User: The target is a FecR protein domain-containing protein from unclassified Acidobacteriota.

Target sequence: MAVLFVGVMVQGALSQESTPANGLGIPPAATVMEGTPTVRVDSSEGVTTRRLLDPAEAAKSRLQVSVVDGQYYWTSRENQPLRLASAGDFTYLSSEPGRYIRFTRIKDRIAYVEHVDVALGSVTWWGELKIVTGAQP

Starting minibinder: MDELVLANAKELLKEVQRIIKYGPEEIQSPSVYDLMQILAKFYEKYKNSDDEQLKKIAKLFKDFIDKHKINPYQYKVSKKDLKKFEKELEEILN

Computed backbone of the complex, before any changes:
Amino acid sequence: MAVLFVGVMVQGALSQESTPANGLGIPPAATVMEGTPTVRVDSSEGVTTRRLLDPAEAAKSRLQVSVVDGQYYWTSRENQPLRLASAGDFTYLSSEPGRYIRFTRIKDRIAYVEHVDVALGSVTWWGELKIVTGAQP
Amino acid sequence: MDELVLANAKELLKEVQRIIKYGPEEIQSPSVYDLMQILAKFYEKYKNSDDEQLKKIAKLFKDFIDKHKINPYQYKVSKKDLKKFEKELEEILN
Repeated sequence: MAVLFVGVMVQGALSQESTPANGLGIPPAATVMEGTPTVRVDSSEGVTTRRLLDPAEAAKSRLQVSVVDGQYYWTSRENQPLRLASAGDFTYLSSEPGRYIRFTRIKDRIAYVEHVDVALGSVTWWGELKIVTGAQP
Repeated sequence: MDELVLANAKELLKEVQRIIKYGPEEIQSPSVYDLMQILAKFYEKYKNSDDEQLKKIAKLFKDFIDKHKINPYQYKVSKKDLKKFEKELEEILN
């Protein structure tokens, strides 16, 4: 069921200070999205582990997305192009099935998940997202 | 070699190929970190395997990790090194 959300166009909720293209809560002036992970879950060779990240690992594993002329790029992962979609209260940015970022607003914060399938395993990062607006280089 | 283990190793080649395709000439990113973590788990599971092919793969993975480790959370690889790794893994898998 969750895999199907990657390709679904969803009508979103309206924002008062911005007009999201799909109701996704991303300001039109967004230029960068930065995620600070706190938890990593990985699954490989039949084993799933969960660990809390110490500050050094978190700093080296930050999510970065750039927004250029309405196009999204996975800056922290080889600048791969991302397609935007939403389902319910979640916004998705995906490059292909099994490789995506999803997020939602919880009060005044944005919670995110970054997930990548690698071979027959997977890695999932959980954290908080900040959306930056303004001029971009 | 177990069919699922072989298939998993072959799927790792696809991840290496993706990094080569999209990455800069020198890559230091979460994609490389994630790859190295998976290679490390493979090594720990199969380093003492009775299967000689699995032991060769495990050693290749360990050598690749050790060669490129900067610190516990960062690795740096060139496209040249990734292409060499890809070929070495393909040779063992065939």

All structures and binding outcomes here come from a prediction model rather than a laboratory test.

What would you expect from L4->G in the binder's first helix, where the leucine only grazes target L120?

Advisor: Expect much weaker binding, likely. The model cannot place this variant reliably. So light a contact hardly explains that, but glycine may destabilize the helix.

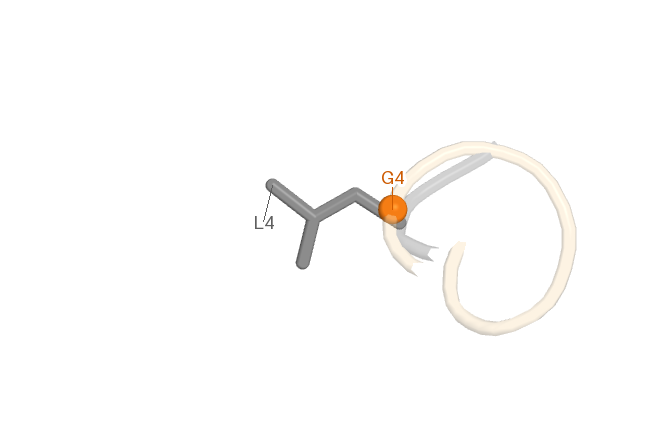
L4->G laid onto the earlier pose, with the old side chain gray and the new orange; target residues, blue in these close-ups, are too distant to appear. These views use one predicted model apiece and draw its polar contacts as dashes; the text goes by what most predictions agree on, which may be fewer bonds.

User: Binder E11, in the same helix, rests against target A119. Does E11->D weaken or strengthen the association?

Advisor: Weakens it, by prediction. D11 keeps that contact and hydrogen-bonds to the A119 backbone, but binder Y46 loses its hydrogen bond to target E45. The shorter side chain may pull the helix into a poorer fit.

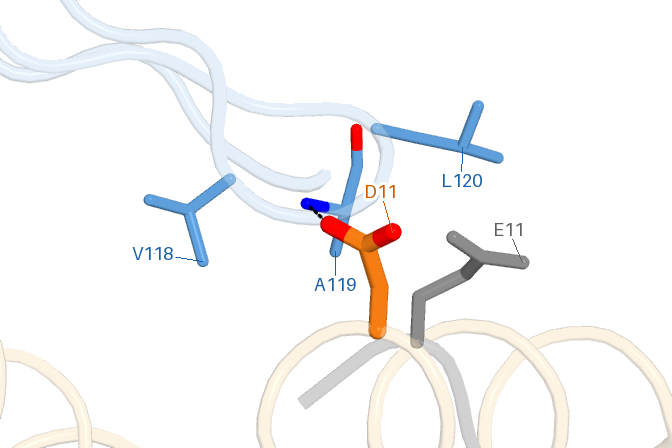
E11->D with target V118, A119 and L120.

User: Binder K45, in the second helix, forms a salt bridge and a backbone hydrogen bond with target E45. Loop residue N71 has no steady partner. What do you anticipate from K45->R with N71->D?

Advisor: A predicted improvement, making this the current lead. R45 keeps the salt bridge without the backbone bond, and D71 remains unpartnered. Arginine's broad charged group may suit the glutamate, but neither replacement can be credited alone.

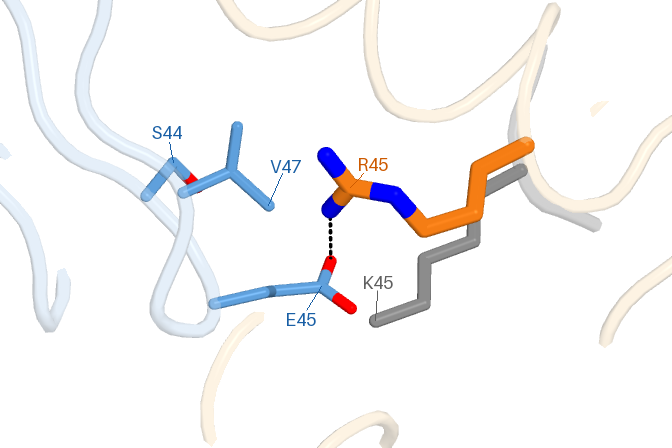
K45->R with target S44, E45 and V47.

User: At the start of the second helix, binder P30 skims target K60, S61, R62, S76 and R77, while S31 hydrogen-bonds to target R77 and E78. Is P30->D with S31->W better or worse than the current lead?

Advisor: Far worse, in the model, with no dependable bound structure. Tryptophan may be too bulky for the serine's site, though losing the rigid proline could also matter.

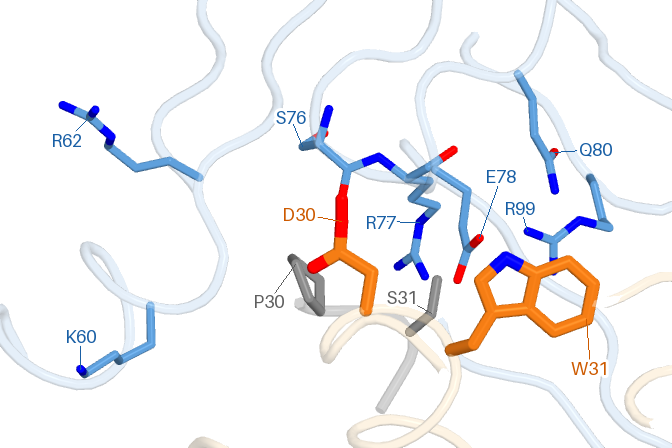
P30->D and S31->W amid target residues including K60, R77 and E78.

User: Binder Y22, in the first helix, lies against target E78 and Q80. What is your estimate for Y22->H with S31->Q, again replacing that hydrogen-bonding serine?

Advisor: It weakens binding greatly, by this estimate, and the docking becomes uncertain. Both rounds that enlarge S31 suggest a need for a small polar residue, but neither isolates it.

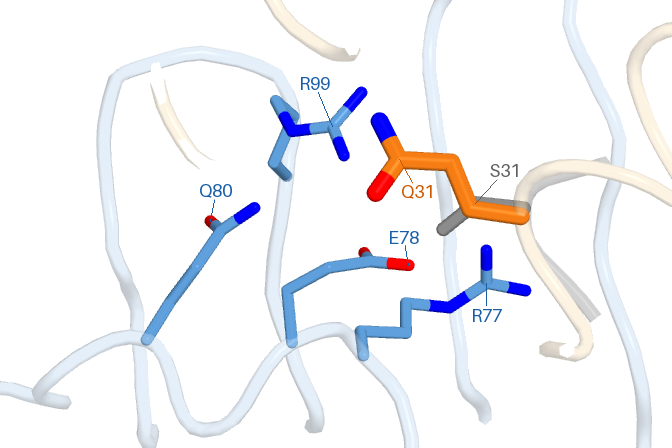
S31->Q with target R77, E78, Q80 and R99.

User: Binder loop residue Y73 hydrogen-bonds to target D54 and covers A56, E57 and K60. What would you expect from Y73->D?

Advisor: Expect far weaker binding, probably. D73 touches only target K60, and binder Y33 loses its hold on target R51, E57 and W125. The ring probably supports this whole patch, whereas aspartate brings negative charge toward target D54 and E57.

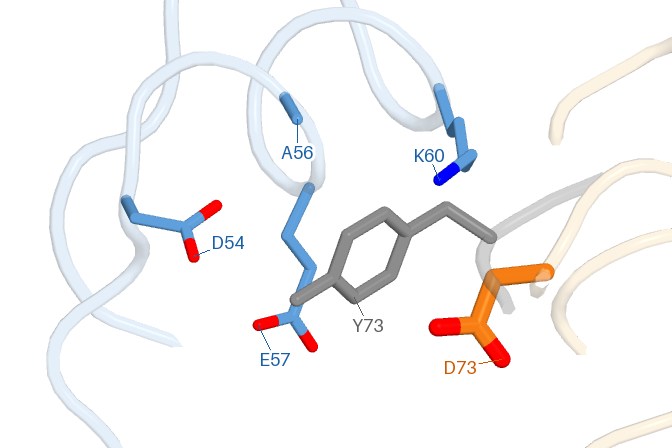
Y73->D with target D54, A56, E57 and K60.

User: Does Y22->E alone, replacing the ring against target E78 and Q80, weaken or strengthen the association?

Advisor: The prediction is that it weakens it. E22 retains both contacts and adds a hydrogen bond to Q80, while binder D71 gains a salt bridge to target K60. Those gains may not offset losing the ring and placing an acid beside target E78.

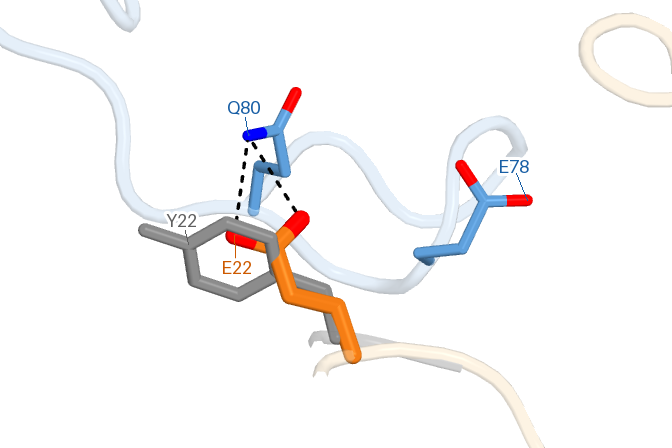
Y22->E with target E78 and Q80.

User: In the current lead, binder E11 touches target A119 and L120. What would you anticipate from E11->K?

Advisor: Essentially no predicted change, so the current lead stays. K11 touches only A119. Since lysine is tolerated and aspartate is not, length probably matters more than charge beside these nonpolar residues.

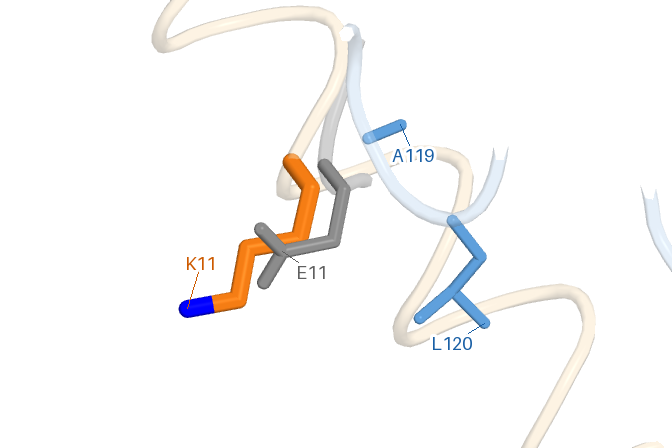
E11->K with target A119 and L120.

User: Binder loop residue S29 hydrogen-bonds to target E78, and binder R45 pairs with target E45. Does S29->Y with R45->L leave binding better or worse?

Advisor: Much worse, as computed, and no trustworthy complex emerges. Leucine cannot form the salt bridge, and tyrosine may crowd the serine's site. Either could be responsible.

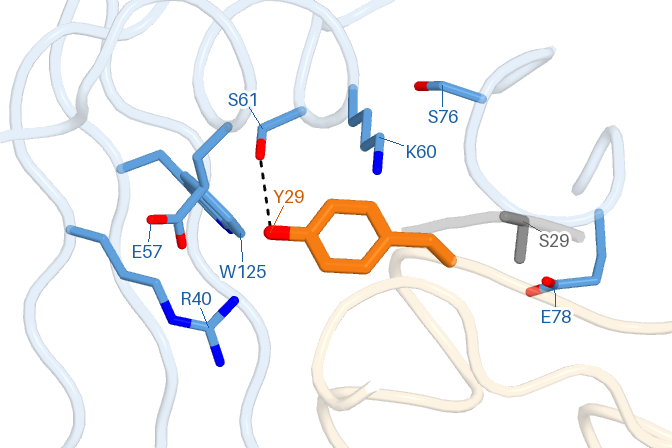
S29->Y amid target residues including R40, S76, E78 and W125.

User: Binder R18, in the first helix, lies against target R99 despite their like charges. Does R18->Q strengthen, weaken or preserve binding?

Advisor: Weakens it sharply, by this estimate, leaving the binder's position unresolved. The current lead's contacts do not readily explain this. Arginine's reach and charge may matter because of target E96, its salt-bridge partner in the starting design.

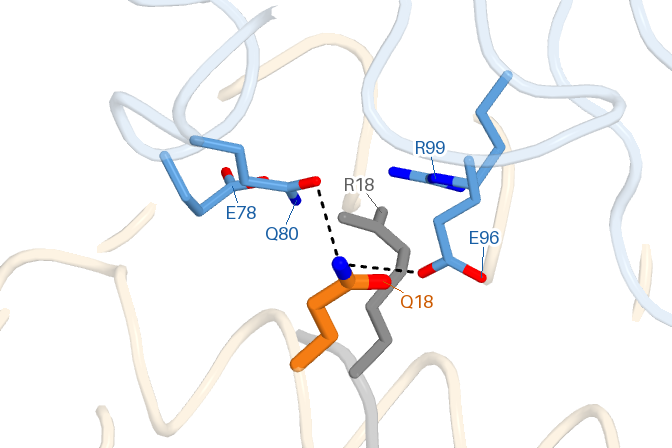
R18->Q with target E78, Q80, E96 and R99.

User: What would you expect from R18->A, removing that contact with target R99, together with F42->N? Binder F42, in the second helix, just brushes target E45.

Advisor: Expect much weaker binding, likely, with no reliable placement. Losing R18 could suffice, given the previous round, so the effect of N42 is unclear.

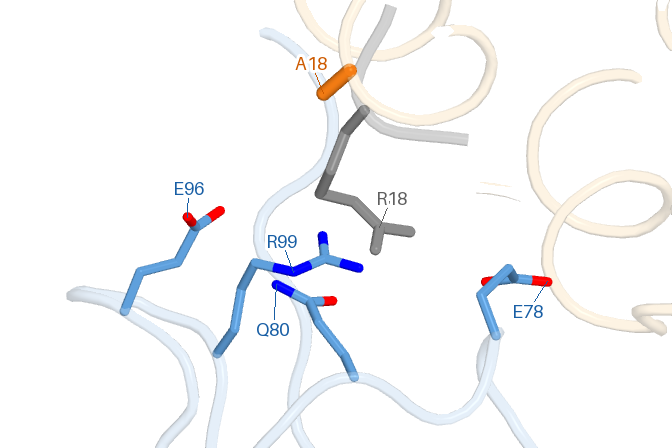
R18->A laid onto the earlier pose, with target E78, Q80, E96 and R99.

User: Binder E15, in the first helix, forms a salt bridge with target R99 and leans on V118. Does E15->R weaken or strengthen the association?

Advisor: Weakens it severely, according to the model, which finds no convincing arrangement. The reversed charge probably turns attraction to target R99 into repulsion.

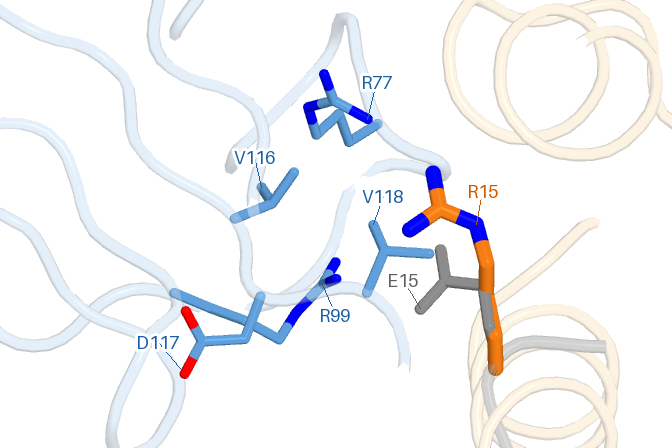
E15->R with target residues including R77, R99 and V118.

User: What would you anticipate from E15->M, putting an uncharged chain beside target R99 and V118?

Advisor: A large predicted decline. M15 still touches V118, but the salt bridge disappears. Binder L12 also loses target A119, and binder Y46 loses target E45. Together, these rounds suggest that position 15 needs its negative charge.

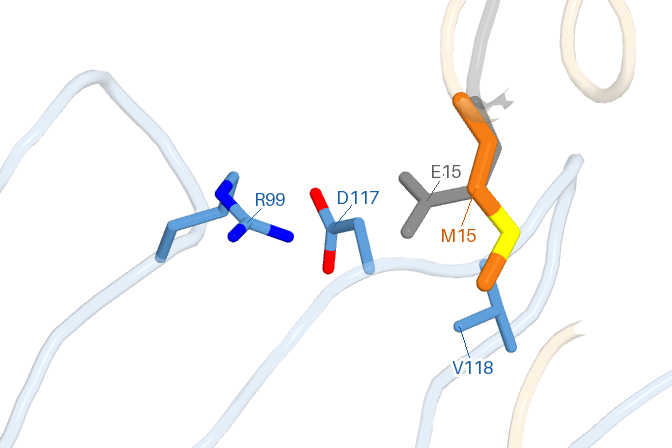
E15->M with target R99, D117 and V118.

User: Binder Y46, in the second helix, touches and hydrogen-bonds to target E45. Is Y46->H better or worse than the current lead?

Advisor: Better, by prediction, and it becomes the current lead. H46 keeps both interactions. Binder V5 now reaches target E45, and binder R45 hydrogen-bonds to the side chain and backbone of target S44. The smaller ring may let this target loop settle closer.

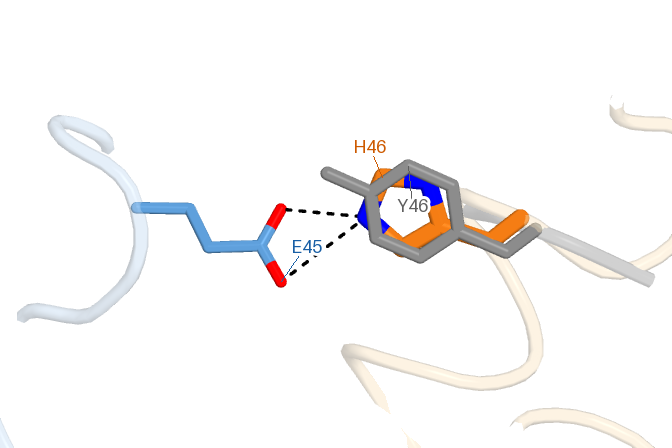
Y46->H with target E45.

User: Binder Y33, in the second helix, hydrogen-bonds to target R51 and E57 and sits against W125. What is your estimate for Y33->R?

Advisor: It weakens binding, by this estimate. R33 gains a salt bridge to target E57 and a hydrogen bond to S61, but loses W125 and sits near positive R51. Binder Q37 also loses its hydrogen bond to R51. A neutral aromatic ring seems better suited to these mixed charges.

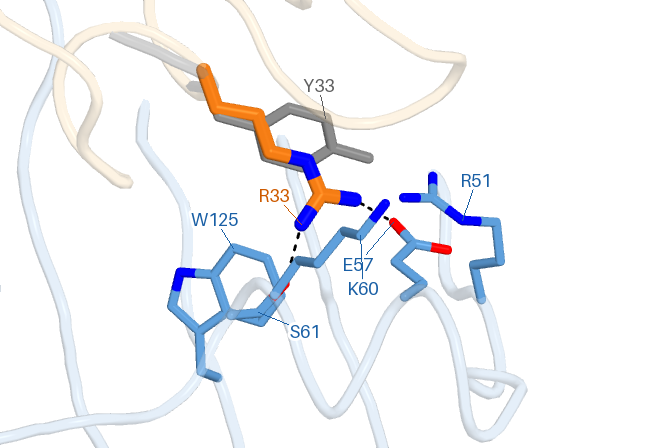
Y33->R with target R51, E57, K60, S61 and W125.

User: Binder F42 grazes target E45, and binder loop residue Q74 rests on target K60. What would you expect from F42->M with Q74->H?

Advisor: Expect far weaker binding, probably. M42 contacts target E45 more fully and H74 adds a hydrogen bond to K60, but binder V5 loses target E45 and binder K41 loses its bond to target T49. The contacts leave the size of the drop unexplained. F42 might support the binder's fold, though it is never replaced alone in these rounds so far.

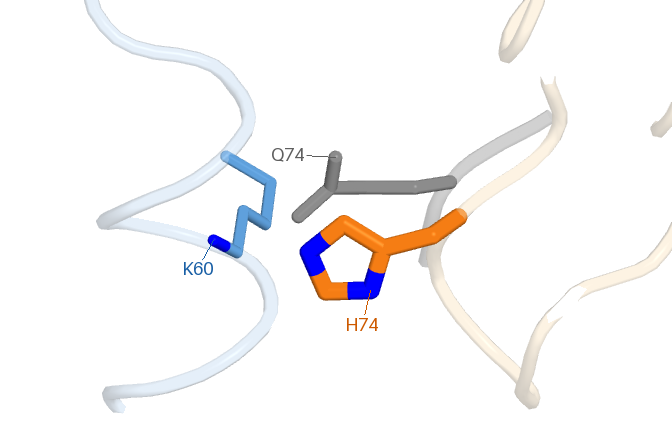
Q74->H with target K60.

User: Binder L4 and loop residue G23 lightly touch target L120 and E78, respectively. Does L4->I with G23->K weaken or strengthen the association?

Advisor: Weakens it, in the model. I4 still grazes L120, K23 has no steady partner, and binder V5 loses target E45. Branched isoleucine may disturb the helix, or the loop may need glycine's flexibility.

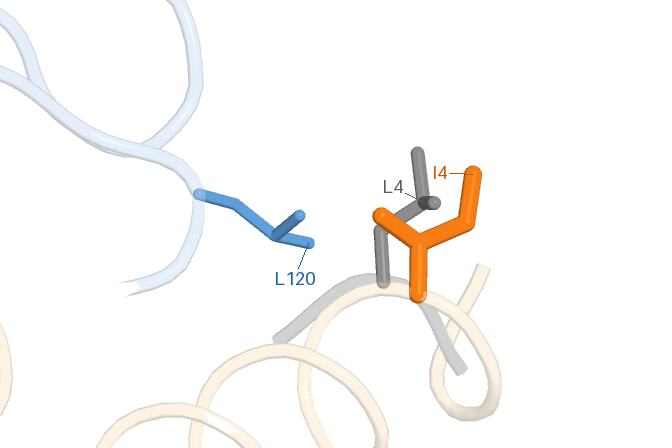
L4->I with target L120.

User: Binder N8, in the first helix, touches target L120 and hydrogen-bonds to its backbone. What would you anticipate from N8->P with F42->D, replacing the ring near target E45?

Advisor: A steep predicted decline, without a credible bound structure. Proline cannot donate that hydrogen bond and may kink the helix, while aspartate could repel target E45. Their effects cannot be separated.

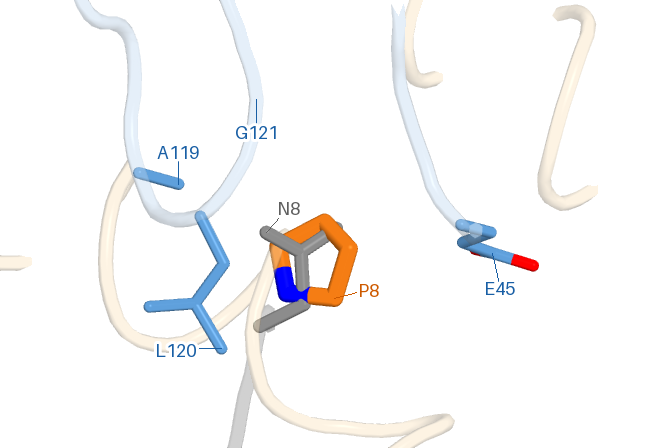
N8->P laid onto the earlier pose, with target E45, A119, L120 and G121.

User: Which design is best overall, and what does this target want?

Advisor: The best carries K45->R, N71->D and Y46->H. It has a confidently modelled interface and is predicted to bind far better than the start.

Final sequence: MDELVLANAKELLKEVQRIIKYGPEEIQSPSVYDLMQILAKFYERHKNSDDEQLKKIAKLFKDFIDKHKIDPYQYKVSKKDLKKFEKELEEILN

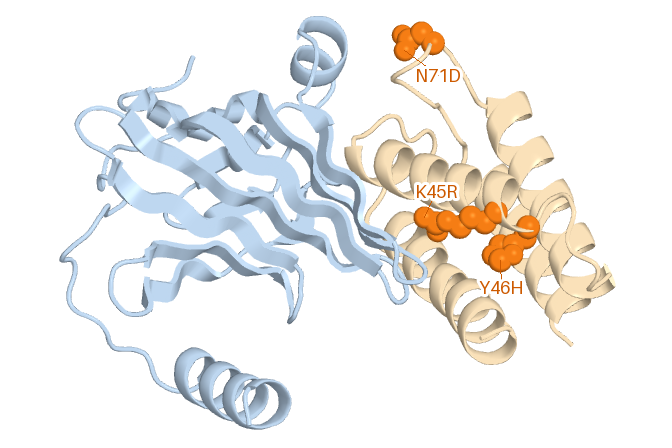
The final complex, with the target pale blue, the binder pale orange and the changed side chains as orange spheres.

On the binder's first helix, the predictions favor an acid at 15 facing target R99, arginine at 18 near target E96 and R99, and tyrosine at 22 against target Q80. Binder N8, E11 and L12 line target A119 and L120, with position 11 accepting a long side chain of either charge.

Further along, they favor binder Y33 and Y73 around target E57, and R45 and H46 beside target S44 and E45. Small hydrogen-bonding residues seem to suit binder 29 and 31 near target E78, though that evidence comes from paired replacements. Binder D34 bridges to target R40 and R77, K41 pairs with target D42, and I38 covers target V118; these persist but are never varied.

The predictions argue against removing the charge at binder 15 or 18, trading the tyrosines at 22, 33 or 73 for charged residues, shortening 11, or putting glycine at 4. A new hydrogen bond or salt bridge is not enough when it costs the surrounding fit.